Antibody Fv variants against a bacterial nuclear transport factor 2 family protein

The target is a nuclear transport factor 2 family protein from bacteria: MPIDPLATWHQLLETRNVAGLDALLAPEAVFHSPVVHTPQVGRPVTKMYLAAAFAVFGNESFRYVRELRGPRDAVLEFELEIEGISVNGVDMIKWNDAGQITEFKVMLRPLKAVNLIHQKMGAMLQAGR

Starting Fv, numbered sequentially along each chain: VH: QVQLVQSGAEVKKPGASVKVSCKASGYTSDNYILEWVRQAPRQGLEWMGEILIAFDSIRLNQKFKDRVTMTRDTSTSTVYMELSSLRSEDTAVYYCARLDFGTYDNYWGQGTLVTVSS VL: DIVMTQTPLSLSVTPGQPASISCRSSQSVLRSDGKNALYWYLHKPGQPPQLLIYEASNRASGVPDRFSGSGSGTDFTLKISRVEAEDVGVYYCMQRIEVPPTFGGGTKVEIK

All structures and binding outcomes here are computed predictions, and nothing is measured.

Round 1 is heavy-chain F55L. The phenylalanine lies against target V35, V36, Y49, H118, M121, G122 and L125, and its backbone hydrogen-bonds to H118. Checked in silico, F55L looks like a large downgrade. The variant cannot be placed reliably on the target. Leucine is probably too small to replace the ring across this broad, mostly nonpolar patch. The starting design remains the parent.

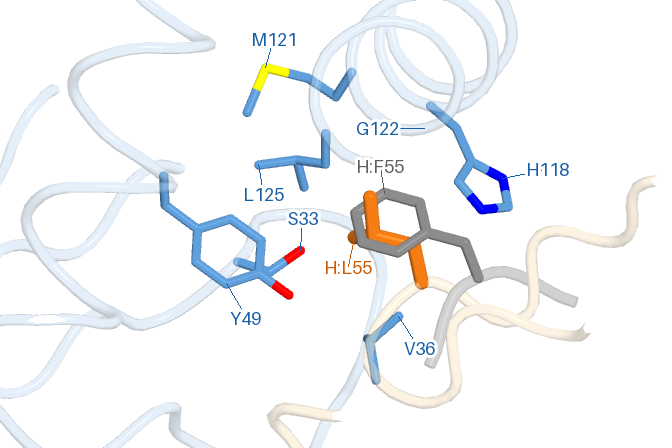
Heavy-chain F55L, with the old side chain gray, the new one orange, and target residues including V36, Y49, H118 and L125 blue. The close-ups each come from a single predicted structure, whose polar contacts are dashed; the description keeps to bonds found in a majority of the models.

Round 2 is heavy-chain G102P. The glycine only grazes target P44, V45 and M48. Versus the parent, G102P is predicted to bind far better. Proline settles against these helix residues, while heavy-chain N31 gains contact with target M48 and a hydrogen bond to target Y49. The ring likely supplies missing nonpolar surface and may stiffen CDR-H3. The change is carried forward.

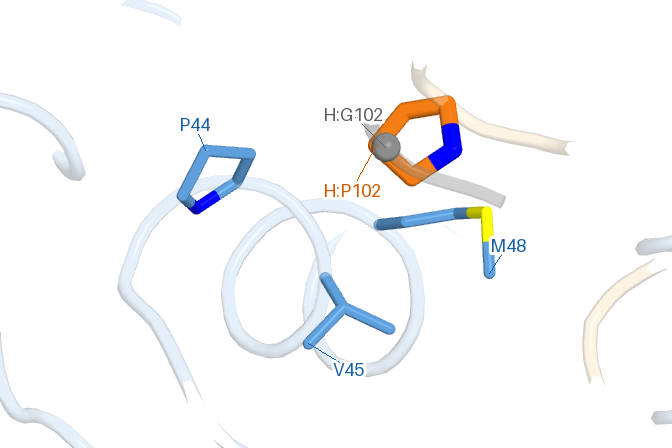
Heavy-chain G102P beside target P44, V45 and M48.

Round 3 is heavy-chain Y104H, at a CDR-H3 tyrosine that just brushes target R129. By prediction, Y104H is likely a major setback. Histidine makes no lasting target contact, light-chain Y39 stops packing against target R129, and light-chain A37 and R96 lose contacts with target G128. The larger, less polar ring may support its neighbours around the target's tail. The parent stays.

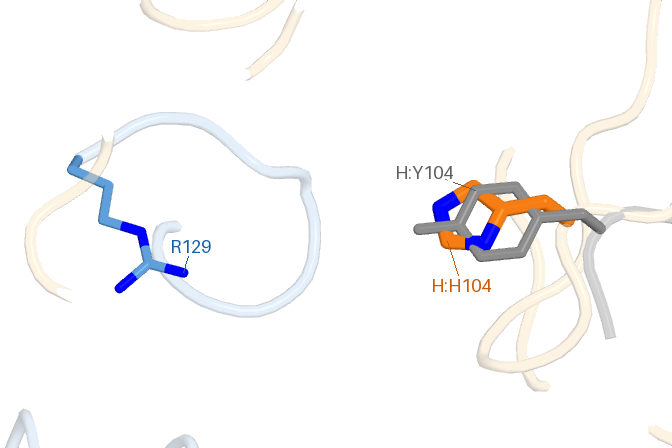
Heavy-chain Y104H with target R129.

Round 4 is heavy-chain S57E, in CDR-H2. The serine hydrogen-bonds to target Q126 through both backbone and side chain. Should S57E be made, recognition of the target is expected to deteriorate sharply. No dependable binding geometry emerges, but glutamate is plausibly too long for this close pairing and cannot donate a hydrogen bond as the hydroxyl can. Serine is retained.

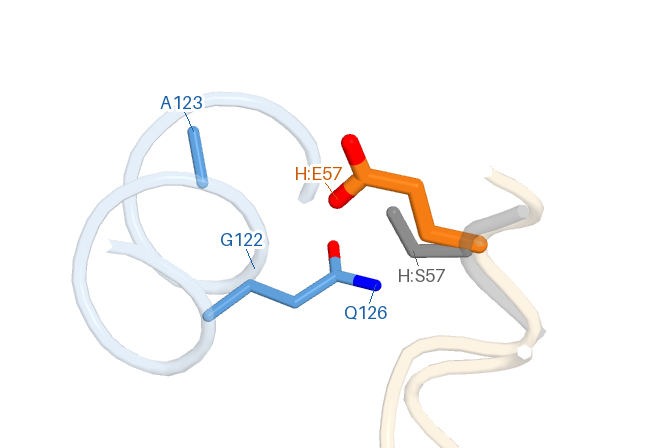
Heavy-chain S57E laid onto the parent's pose, with target G122, A123 and Q126.

Round 5 is light-chain R96S, in CDR-L3. The arginine rests against target R129 and hydrogen-bonds to the backbone of target G128 and R129. Under R96S, the modelled interface becomes stronger. Serine keeps the R129 contacts, though not the G128 bond. Heavy-chain E35 and E50 now form salt bridges with target R129, and light-chain R31 bonds to its backbone. Removing a bulky positive neighbour probably lets the target arginine reach the glutamates. This variant becomes the parent.

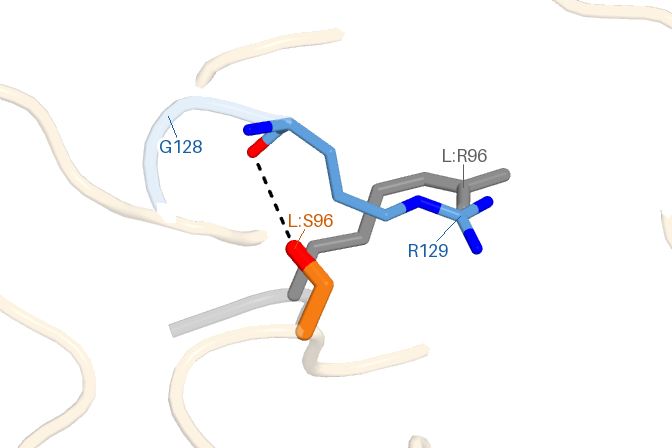
Light-chain R96S beside target G128 and R129.

Round 6 combines heavy-chain L52F and F101L with light-chain R31K. In the parent, L52 touches target G122 and Q126, F101 touches target M48 and R129, and R31 bonds to the backbone of target G128 and R129. What the trio produces is tighter predicted binding. F52 lies against target L125 and Q126, L101 keeps only target M48, and K31 keeps only target G128. The new ring may cover the helix better, and leucine may leave the target arginine more room, but no change can be credited alone. All three are kept.

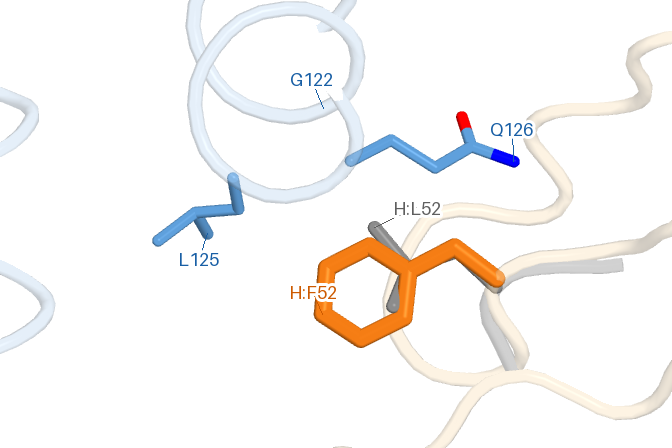
Heavy-chain L52F with target G122, L125 and Q126.

Round 7 pairs heavy-chain I33H and E50Q. I33 leans on target R129, while E50 forms a salt bridge with that arginine and a hydrogen bond with target Q126. Checked in silico, the pair looks like a substantial downgrade. H33 bonds to the backbone of target L125, but Q50 hardly reaches its former partners, and heavy-chain S57 loses a hydrogen bond to target Q126. The missing salt bridge is a likely cause, though the histidine may contribute. Neither change is kept.

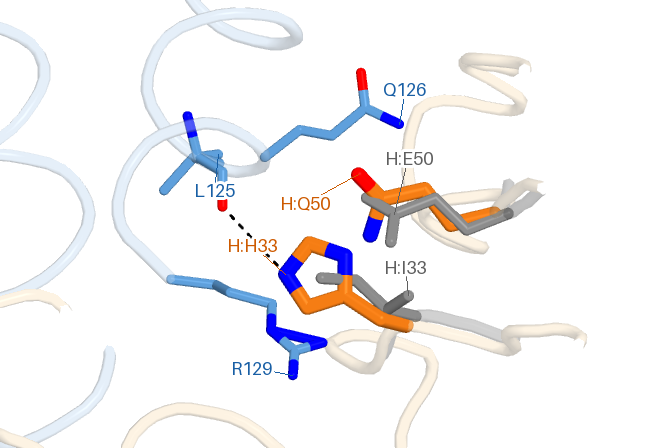
Heavy-chain I33H and E50Q with target L125, Q126 and R129.

Round 8 pairs heavy-chain L101W and P102I. Both old residues touch target M48, and the proline also meets target P44 and V45. Versus the parent, this variant is computed to bind far worse. Isoleucine keeps the proline's partners, and tryptophan extends to target Q126 and R129. However, heavy-chain I33 loses its packing with target R129, as does heavy-chain N31 with target Y49. Crowding by tryptophan or loss of proline's rigidity could be responsible. The parent stands.

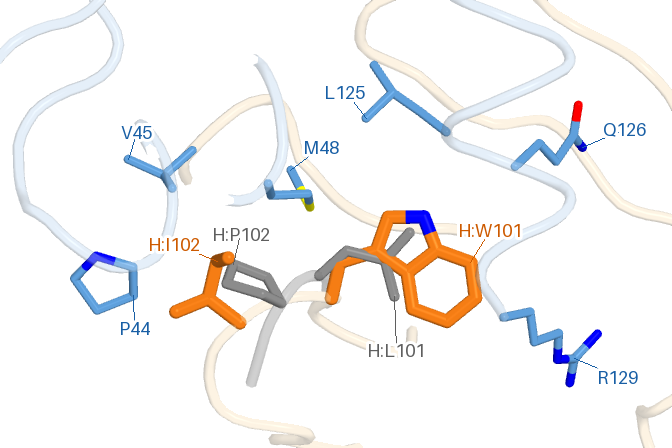
Heavy-chain L101W and P102I with target P44, V45, M48, Q126 and R129.

Round 9 is heavy-chain A54Y, where alanine skims target V36 and Y49. In the model, A54Y is likely a severe setback. Tyrosine contacts target S33, V36, Q40 and Y49, but heavy-chain F55 loses target V36 and its bond to target H118. Heavy-chain N31 also loses its bond to target Q40. The added ring seems to disturb better-placed neighbours, and alanine stays.

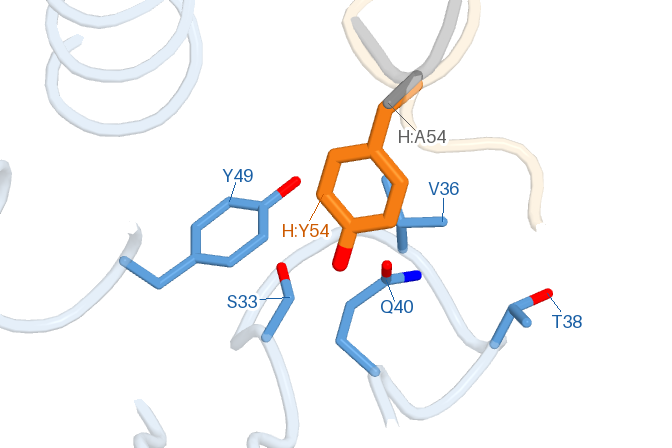
Heavy-chain A54Y among target S33, V36, T38, Q40 and Y49.

Round 10 combines heavy-chain Y104F with light-chain K31R, a return to the starting residue. The tyrosine sits against target R129, and the lysine bonds to the backbone of target G128. Should both changes be made, recognition is predicted to improve. F104 keeps its contact, R31 bonds to the backbone of both target G128 and R129, and heavy-chain L99 joins the packing around R129. Arginine's wider hydrogen bonding may help, although the two effects are not separated. Both are carried forward.

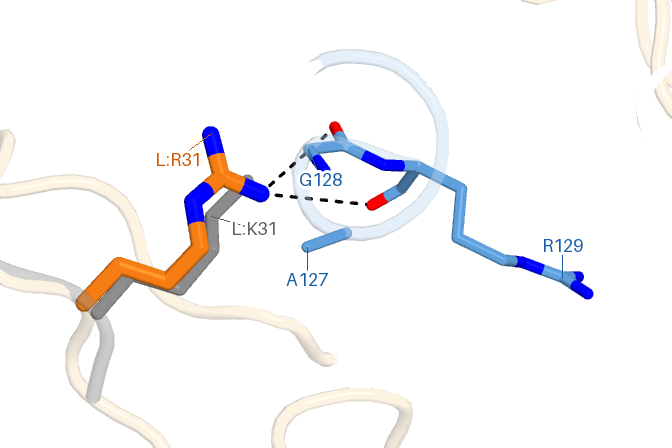
Light-chain K31R beside target A127, G128 and R129.

Round 11 is light-chain P101D, at a CDR-L3 proline with no persistent target contact. Under P101D, the interface is expected to become weaker. Aspartate gains a salt bridge to target R129, while heavy-chain F104 loses contact with it. Another acid near an already paired arginine may not repay the lost packing or the loop shape that proline provides. The change is dropped.

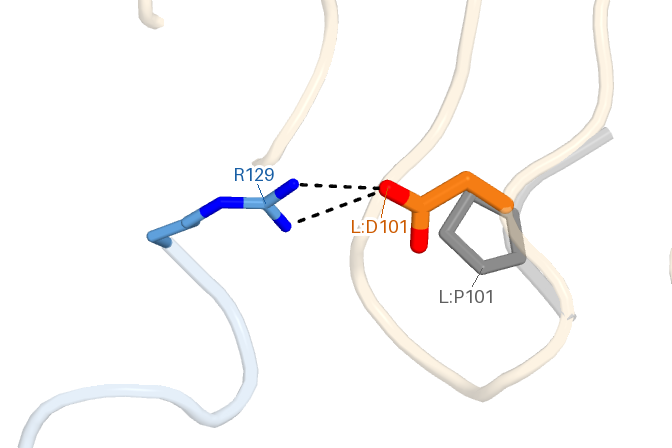
Light-chain P101D with target R129.

Round 12 pairs heavy-chain L99W and P102Y. The leucine touches target R129, and the proline covers target P44, V45 and M48. What the pair produces is much weaker computed binding. Both new rings keep those partners, but heavy-chain I33 and F104 come away from target R129. Extra bulk or an altered CDR-H3 shape may distort the arginine's pocket. The parent is unchanged.

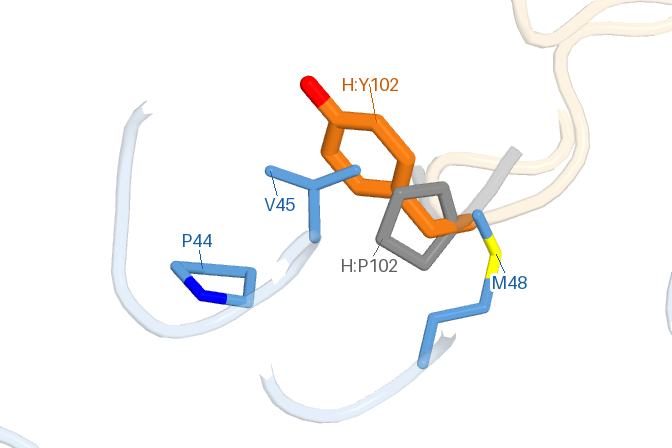
Heavy-chain P102Y with target P44, V45 and M48.

Round 13 combines heavy-chain F55L and P102G with light-chain S96R. The old residues touch, respectively, the patch around target Y49 and M121, the helix at target P44, and target R129. Checked in silico, the set looks like a steep downgrade. There is no trustworthy complex to inspect, but the result agrees with rounds 1, 2 and 5, each of which favors the residue replaced here. None is kept.

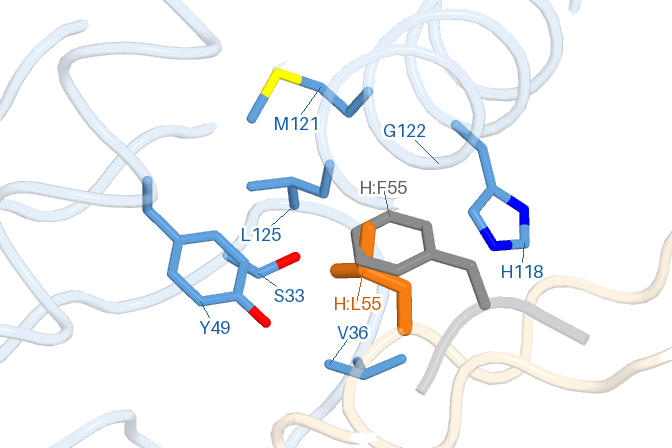
Heavy-chain F55L with target V36, Y49, H118, M121 and L125.

Round 14 combines heavy-chain E50Q, A54Y and F55Q. E50 holds target Q126 and R129, A54 grazes target V36 and Y49, and F55 fills the patch around target M121. Versus the parent, the variant is predicted to bind far worse. The Fv shifts, Y54 takes over much of the phenylalanine's site, and Q55 touches only target H118 and G122. Q50 lacks the salt bridge, and heavy-chain N31 loses its bonds to target Q40 and Y49. A substitute ring apparently cannot offset these losses. The parent is retained.

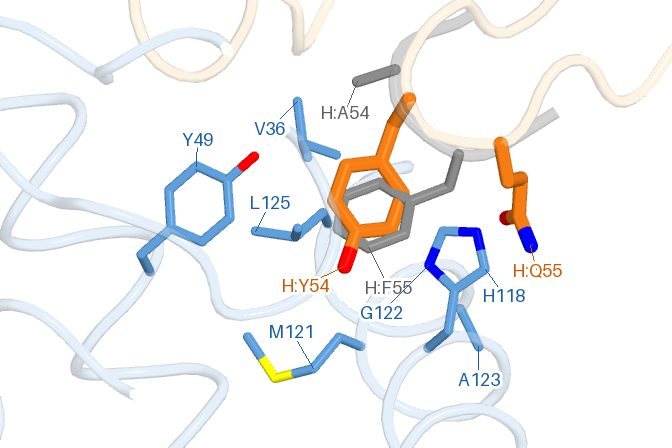
Heavy-chain F55Q and A54Y with target V36, Y49, H118, M121, G122 and L125.

The best design is the round 10 variant, predicted to bind far better than the start. It carries heavy-chain L52F, F101L, G102P and Y104F, with light-chain R96S: VH: QVQLVQSGAEVKKPGASVKVSCKASGYTSDNYILEWVRQAPRQGLEWMGEIFIAFDSIRLNQKFKDRVTMTRDTSTSTVYMELSSLRSEDTAVYYCARLDLPTFDNYWGQGTLVTVSS VL: DIVMTQTPLSLSVTPGQPASISCRSSQSVLRSDGKNALYWYLHKPGQPPQLLIYEASNRASGVPDRFSGSGSGTDFTLKISRVEAEDVGVYYCMQSIEVPPTFGGGTKVEIK

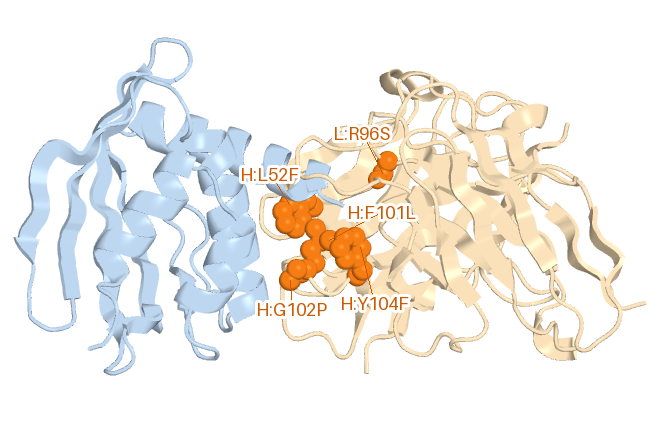
The final complex, with the target pale blue, the binder pale orange, and side chains that differ from the start as orange spheres.

Against this target, the predictions favor phenylalanine at heavy-chain 55 for the patch around target V36, Y49 and M121, with a small neighbour at heavy-chain 54. They favor proline at heavy-chain 102 against target P44, V45 and M48, and a short hydrogen-bonding serine at heavy-chain 57 for target Q126. Heavy-chain F52 and L101 supply nonpolar contacts, though their support comes from a combined change.

Target R129 appears best held by the acidic heavy-chain E35 and E50, with nonpolar or aromatic walls from heavy-chain I33, L99 and F104 and light-chain Y39. Beside it, the predictions favor a small neutral residue at light-chain 96, while light-chain R31 bonds to the target backbone. They disfavor histidine at heavy-chain 104, acids at heavy-chain 57 or light-chain 101, and combinations that neutralize heavy-chain E50 or crowd CDR-H3. In the predictions, a new contact often fails to pay when it unsettles heavy-chain F55 or the pocket around target R129.